Target, a bacterial acyl carrier protein: MKGSLDNQFKKELKQLIIDSCDIPLSADDFDDTKPLFGPQSFANLDSLDALQIAMAVQKKYNVVINDSKELRRVSDSLNSFADFLKPE

Starting binder, a nanobody: QVQLVESGGGLVQAGGSLRLSCAASGSFTIILAMGWYRQAPGKQRELVAVILDDGDIRYADSVEGRSTISSDNAKNTVYLQLSSLKPEDTAVYYCNAFIRMKGGTRKIQEYWGQGTQVTVSS

Backbone model:
Amino acid sequence: MKGSLDNQFKKELKQLIIDSCDIPLSADDFDDTKPLFGPQSFANLDSLDALQIAMAVQKKYNVVINDSKELRRVSDSLNSFADFLKPE
Amino acid sequence: QVQLVESGGGLVQAGGSLRLSCAASGSFTIILAMGWYRQAPGKQRELVAVILDDGDIRYADSVEGRSTISSDNAKNTVYLQLSSLKPEDTAVYYCNAFIRMKGGTRKIQEYWGQGTQVTVSS
């Protein structure tokens, strides 16, 4: 099951993002289809946030993300990022 | 192995300025980010400023407008200029870096310096 179709996986991923970036919001406040990064995004995440998230997903999912640019490319939205981490 | 060495700390009067430097040395492929955190006695370590390899910069709200971070990539060195210093800026300032080592995994590693004391007298 793709990550974007797995509600429990997405809840865990949202919490990991919140914890990694110290975002003062809850996982329930996420819009799974909106951009994760930039001024139109859920929390206006920046390149430092991207590096912190990359380290957290390396640890939890054993997935290598080379830099903040690669993270931004694979995470147009929470759904896109979930599918990248859990493609099937 | 990577080593981060801070310099430029010291005692300064309120309203004064300081420039901190941090040089990275060792066997690494690329520095993805370098920056500064600080820790005052009895407080948690907090971000001050960070500069990334793509040029993005973040400042903590507490120092925005009073600090400038810059890098000299040829020397693997980051600088933090602090101005309009206040007694609450008194802390140990730690260099921090996110570095990708060579190898099959290419995992990102985090490194810390030993810290340099900044003391702002009233």

Residues are numbered sequentially along each chain, without an antibody numbering scheme. All structures and binding outcomes here are computed predictions, and none was measured experimentally.

The target site comprises a helical surface bearing Ser47, Leu48, Asp49, Leu51, Met55 and Gln58, with loop residues including Asp46, Asn62, Asn66 and Asp67. The binder's CDR2 faces the stretch from Asp46 to Asp49, its CDR1 residue Leu32 lies against Leu51 and Asp67, and its CDR3 covers Met55 and reaches Asn66. Each step alters the binder and is compared with the baseline, the best design up to that point.

## Step 1

Changing Phe98 to Ile in CDR3 is predicted to stabilize the complex. Both side chains rest on target Leu51 and Met55, so the smaller, branched one may simply fit this nonpolar patch better. Binder Lys107 loses its hydrogen bond to target Asn62, but the variant becomes the baseline.

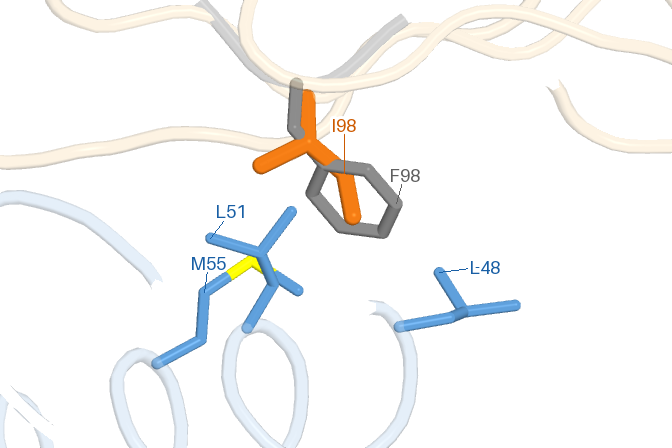
Phe98 to Ile beside target Leu48, Leu51 and Met55, with the old side chain gray, the new one orange and target residues blue. The close-ups each come from a single predicted structure, whose polar contacts are dashed; the text counts only contacts that most of the models share.

## Step 2

With Arg106 to Gln, Lys107 to Leu and Glu110 to Trp, all in CDR3, predicted binding is weaker. Trp110 adds target Gln52 to its Met55 contact, and Leu107 stays against Gln58. However, Gln106 only grazes Asn66, where arginine made fuller contact, and binder Leu32 leaves Asp67. No single substitution can be blamed, and none is kept.

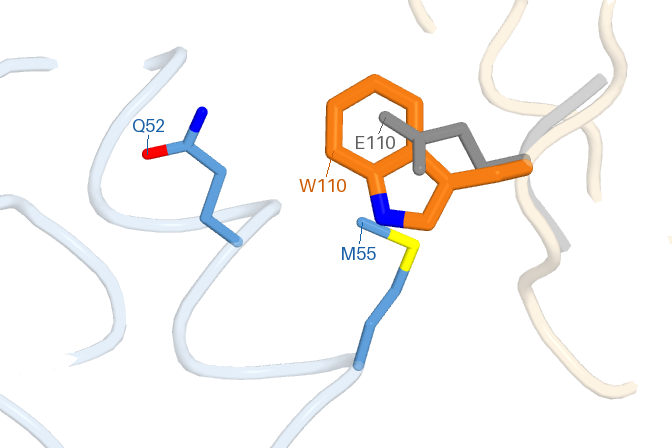
Glu110 to Trp, with target Gln52 and Met55.

## Step 3

Arg58 to Trp in CDR2, together with Ile108 to Tyr in CDR3, is far inferior by the score. The variant cannot be placed reliably on the target. In the baseline, Arg58 forms salt bridges with target Asp46 and Asp49, which tryptophan cannot reproduce, and Ile108 lies against Met55 and Asn66. Lost charge, added bulk or both may be responsible.

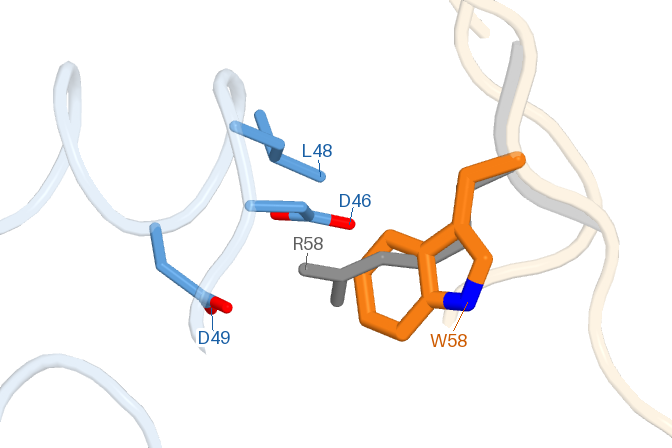
Arg58 to Trp, overlaid on the baseline pose, with target Asp46, Leu48 and Asp49.

## Step 4

After Asp56 to His, Arg58 to Lys and Ile108 to Ser, the modelled interface deteriorates sharply. His56 touches target Ser47 without the former hydrogen bond. Lys58 pairs with Asp46 but loses Asp49 and Leu48, suggesting that charge alone does not replace arginine's broad guanidinium group. Ser108 keeps the backbone hydrogen bond to Gln58 but gives up Met55 and Asn66.

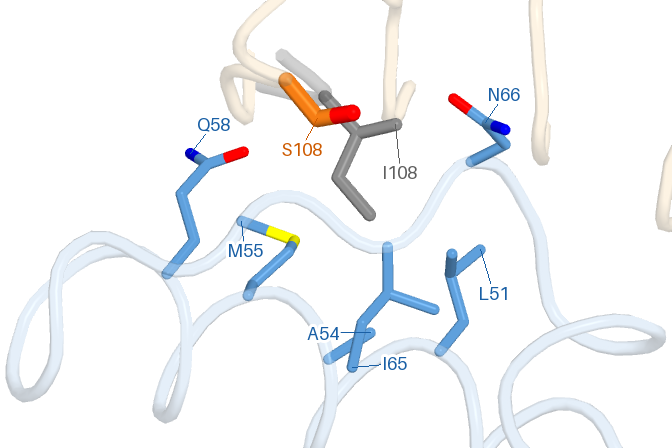
Ile108 to Ser, with target Leu51, Ala54, Met55, Gln58 and Asn66.

## Step 5

Val50 to Leu in CDR2 and Ile98 to Leu in CDR3 are predicted to destabilize the complex greatly. No dependable binding mode emerges. The original residues meet target Leu48, and Leu51 and Met55, respectively. Both substitutions preserve nonpolar character, so shape probably matters at one or both positions.

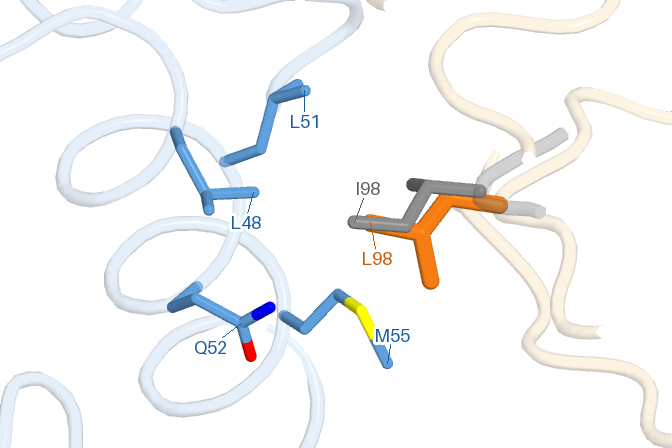
Ile98 to Leu, with target Leu48, Leu51, Gln52 and Met55.

## Step 6

Leu52 to His, alone in CDR2, makes predicted binding much weaker. The binder's placement becomes uncertain. Leucine sits against target Ser47 and Leu48, and a polar, rigid imidazole is plausibly a poor partner for that leucine side chain.

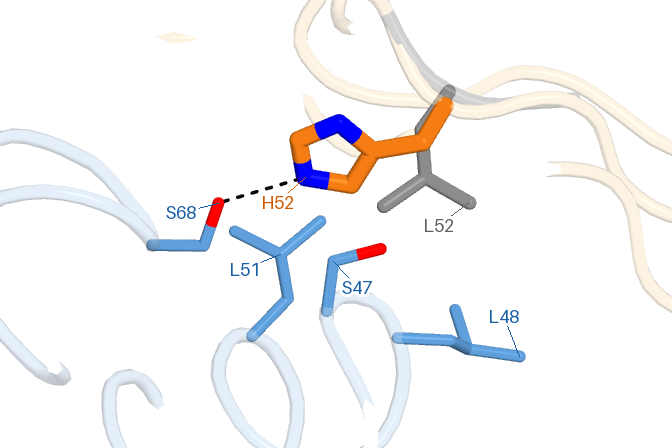
Leu52 to His, with target Ser47, Leu48, Leu51 and Ser68.

## Step 7

Combining Leu52 to Phe with Asp54 to Asn gives a design that is inferior by the score. Phe52 retains target Ser47 and Leu48 and reaches Leu51, while position 54 loses its marginal contact with Ser47. Binder Leu47 replaces Val50 against target Leu48, hinting that the ring shifts the local packing. The baseline stands.

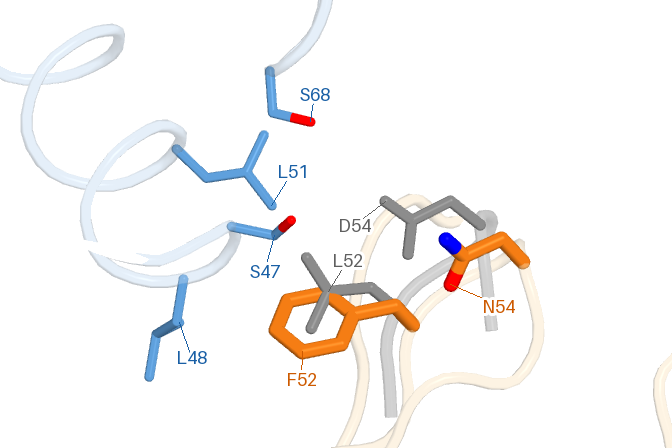
Leu52 to Phe and Asp54 to Asn, with target Ser47, Leu48, Leu51 and Ser68.

## Step 8

Ile108 to Trp is predicted to destabilize the complex substantially. Tryptophan keeps isoleucine's contacts, spreads to target Leu51, Ala54, Ile65 and Asp67, and hydrogen bonds to the backbone of Ile65 and Asn66. Meanwhile, binder Ile98 loses Leu51. The indole may crowd its neighbor, and a wider footprint need not mean a better fit.

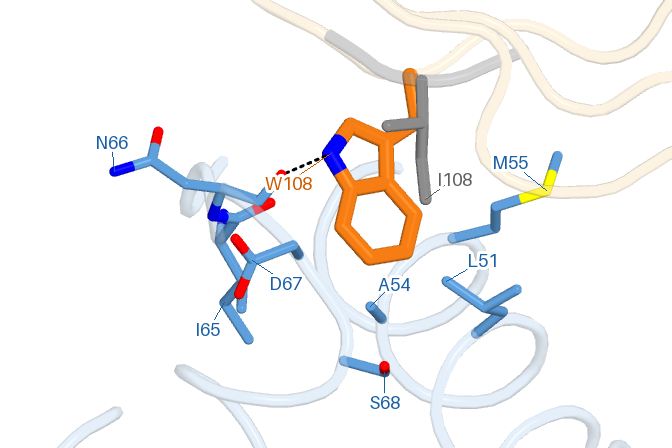
Ile108 to Trp, with target Leu51, Ala54, Met55, Ile65, Asn66 and Asp67.

## Step 9

Leu32 to Gln, Leu52 to Ile and Ile108 to Leu leave predicted binding essentially unchanged. Gln32 still meets target Leu51 and Asp67, Ile52 meets Ser47 and Leu48, and Leu108 meets Met55 and Asn66. Side chains of similar size appear tolerated in this combination, but it is not carried forward.

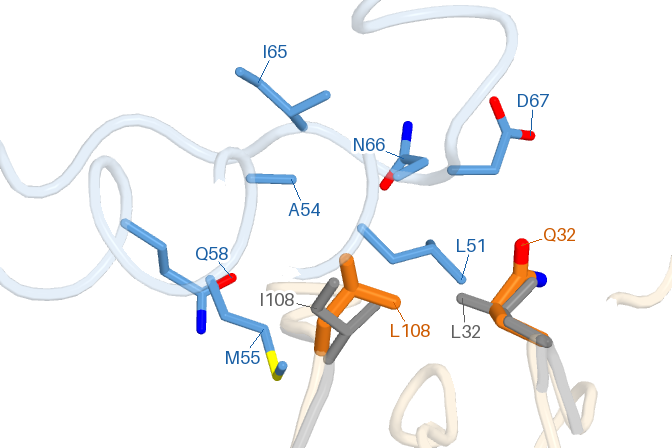
Ile108 to Leu and Leu32 to Gln, with target Leu51, Met55, Gln58, Asn66 and Asp67.

## Step 10

With Leu52 to Val and Glu110 to Gln, the modelled interface improves. Val52 keeps target Ser47 and Leu48, and Gln110 keeps Met55. Elsewhere, binder Asp54 gains a salt bridge to target Arg72, and Asp56 settles against Ser47. A smaller residue may let CDR2 seat better, or removing a charge beside methionine may help. Both substitutions enter the baseline.

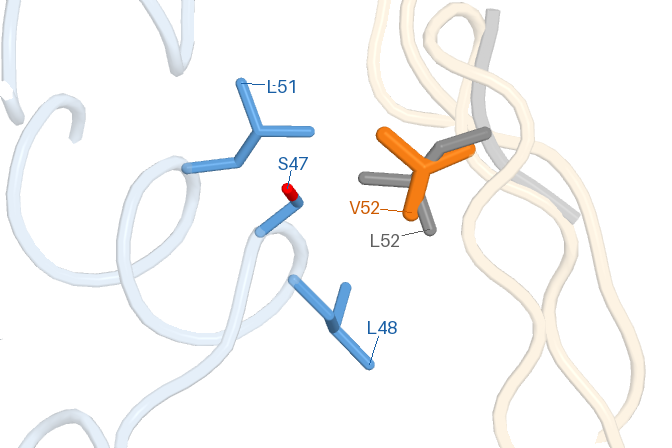
Leu52 to Val, with target Ser47, Leu48 and Leu51.

## Step 11

Predicted binding is far weaker with Asp56 to Glu, Ile108 to Arg and Gln109 to Glu. The prediction settles on no trustworthy arrangement. Previously, Asp56 hydrogen bonded to target Ser47, Ile108 lay against Ala54 and Met55, and Gln109 brushed Met55. Introducing charges beside this nonpolar surface is a plausible cause, though the substitutions are not separated.

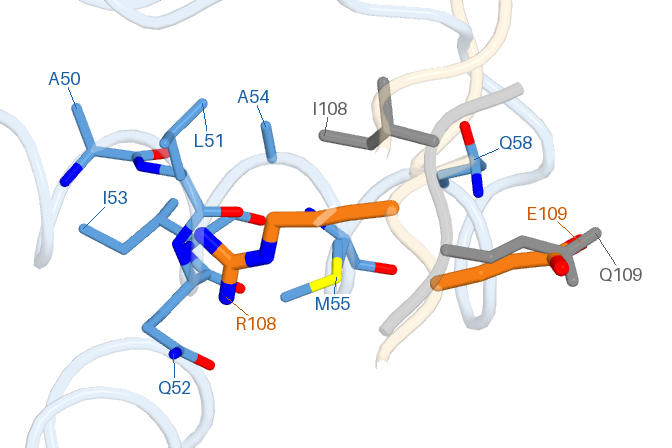
Ile108 to Arg and Gln109 to Glu, overlaid on the baseline pose, with target Leu51, Ala54, Met55 and Gln58.

## Step 12

Lys107 to Ser with Gln110 to Tyr is about level with the baseline by the score. Tyr110 retains target Met55 and adds a hydrogen bond to Gln52. Ser107 has little contact left with Gln58, and binder Ile108 loses its backbone hydrogen bond to that residue. Gains and losses may cancel, and neither substitution is retained.

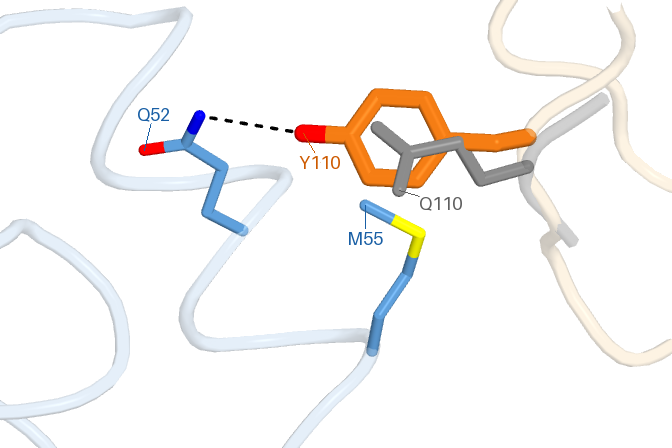
Gln110 to Tyr, with target Gln52 and Met55.

## Step 13

On changing Ile108 to His, the modelled interface deteriorates markedly. Histidine keeps target Met55 and Gln58 and hydrogen bonds to the Ile65 and Asn66 backbone, but loses Ala54. Binder Arg100 and Gln110 lose packing against Asn66 and Met55, respectively, and Asp56 approaches the like-charged target Asp46. As with tryptophan, a ring here seems to disturb its surroundings.

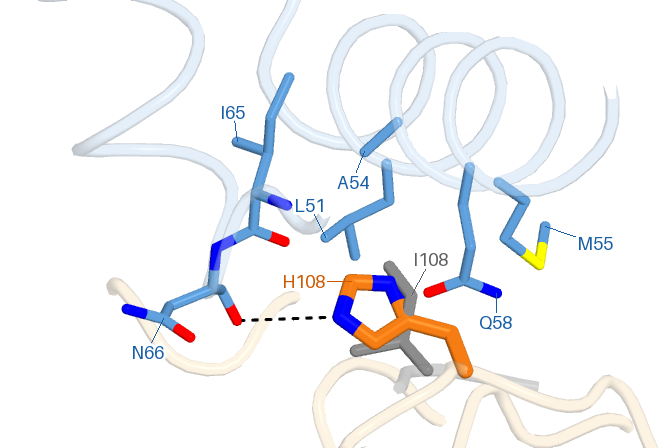
Ile108 to His, with target Ala54, Met55, Gln58, Ile65 and Asn66.

## Step 14

Asp56 to Thr, Arg106 to Gly and Ile108 to Leu together make predicted binding stronger. Thr56 gives up the hydrogen bond to target Ser47 but removes a negative charge near Asp46. Gly106 replaces faint contacts with a backbone hydrogen bond to Asn66, perhaps through added flexibility. Leu108 trades Ala54 for Asn66 while keeping Met55, and binder Lys107 gains target Val64. The credit cannot be divided, and all three join the baseline.

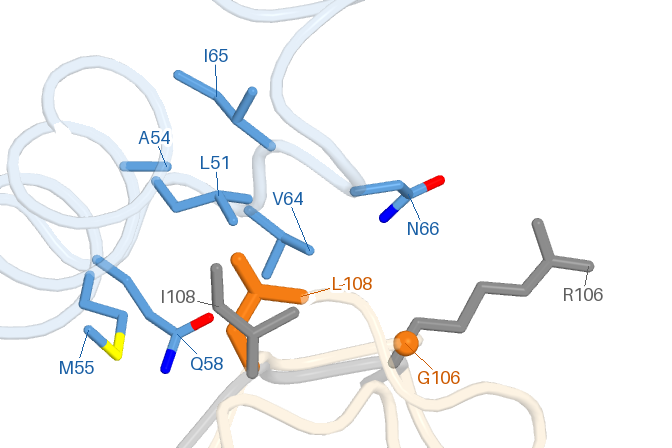
Ile108 to Leu and Arg106 to Gly, with target Ala54, Met55, Gln58, Val64 and Asn66.

## Step 15

The single substitution Arg58 to Tyr is far inferior by the score. Tyrosine touches target Asp46 and Leu48 and hydrogen bonds to Ser47, but the salt bridges to Asp46 and Asp49 disappear. Binder Arg100 also loses its salt bridge to target Asp67, which binder Asp53 now approaches. Neutral hydrogen bonds appear insufficient at this acidic patch.

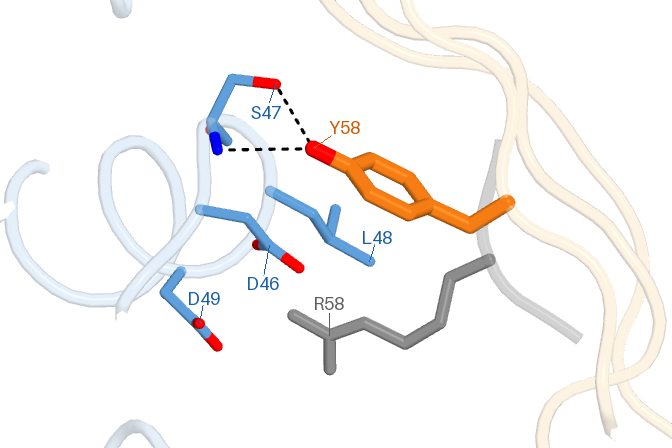
Arg58 to Tyr, with target Asp46, Ser47, Leu48 and Asp49.

## Step 16

Arg58 to His with Gly106 to Leu is predicted to destabilize the complex. His58 keeps target Leu48 and hydrogen bonds to Asp46, but forms no salt bridge. Leu106 touches Asn66 without glycine's backbone hydrogen bond. Either loss could contribute, and the baseline is retained.

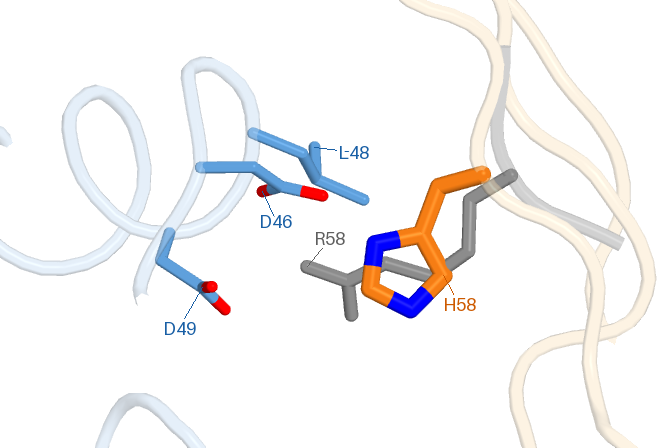
Arg58 to His, with target Asp46, Leu48 and Asp49.

## Final design and target preferences

The best design is that of step 14: QVQLVESGGGLVQAGGSLRLSCAASGSFTIILAMGWYRQAPGKQRELVAVIVDDGTIRYADSVEGRSTISSDNAKNTVYLQLSSLKPEDTAVYYCNAIIRMKGGTGKLQQYWGQGTQVTVSS

It carries Leu52 to Val, Asp56 to Thr, Phe98 to Ile, Arg106 to Gly, Ile108 to Leu and Glu110 to Gln. Its interface is modelled with confidence, and predicted binding is much stronger than at the start.

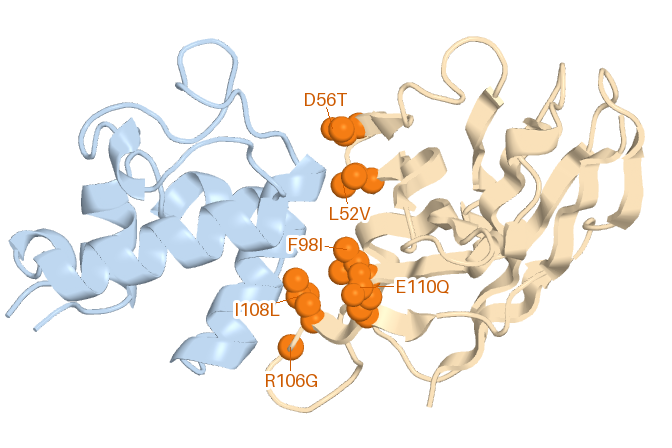
The final complex, with the target pale blue, the binder pale orange and side chains that differ from the start as orange spheres.

The predictions favor compact aliphatic side chains over the target's nonpolar center: binder Val50 and Val52 against Leu48, Ile98 against Leu51 and Met55, and leucine or isoleucine at 108 against Met55. Around this center they favor Arg58 facing target Asp46 and Asp49, with Arg100 facing Asp67, and backbone hydrogen bonds from Gly106 to Asn66 and from Leu108 to Gln58. The best design has neutral residues at binder positions 56 and 110, although neither change was tested alone.

The predictions disfavor replacing Arg58, placing rings at binder positions 52 or 108, and combinations that put serine or arginine at 108. At this site, additional contacts do not appear to compensate for poor shape or lost charge pairing.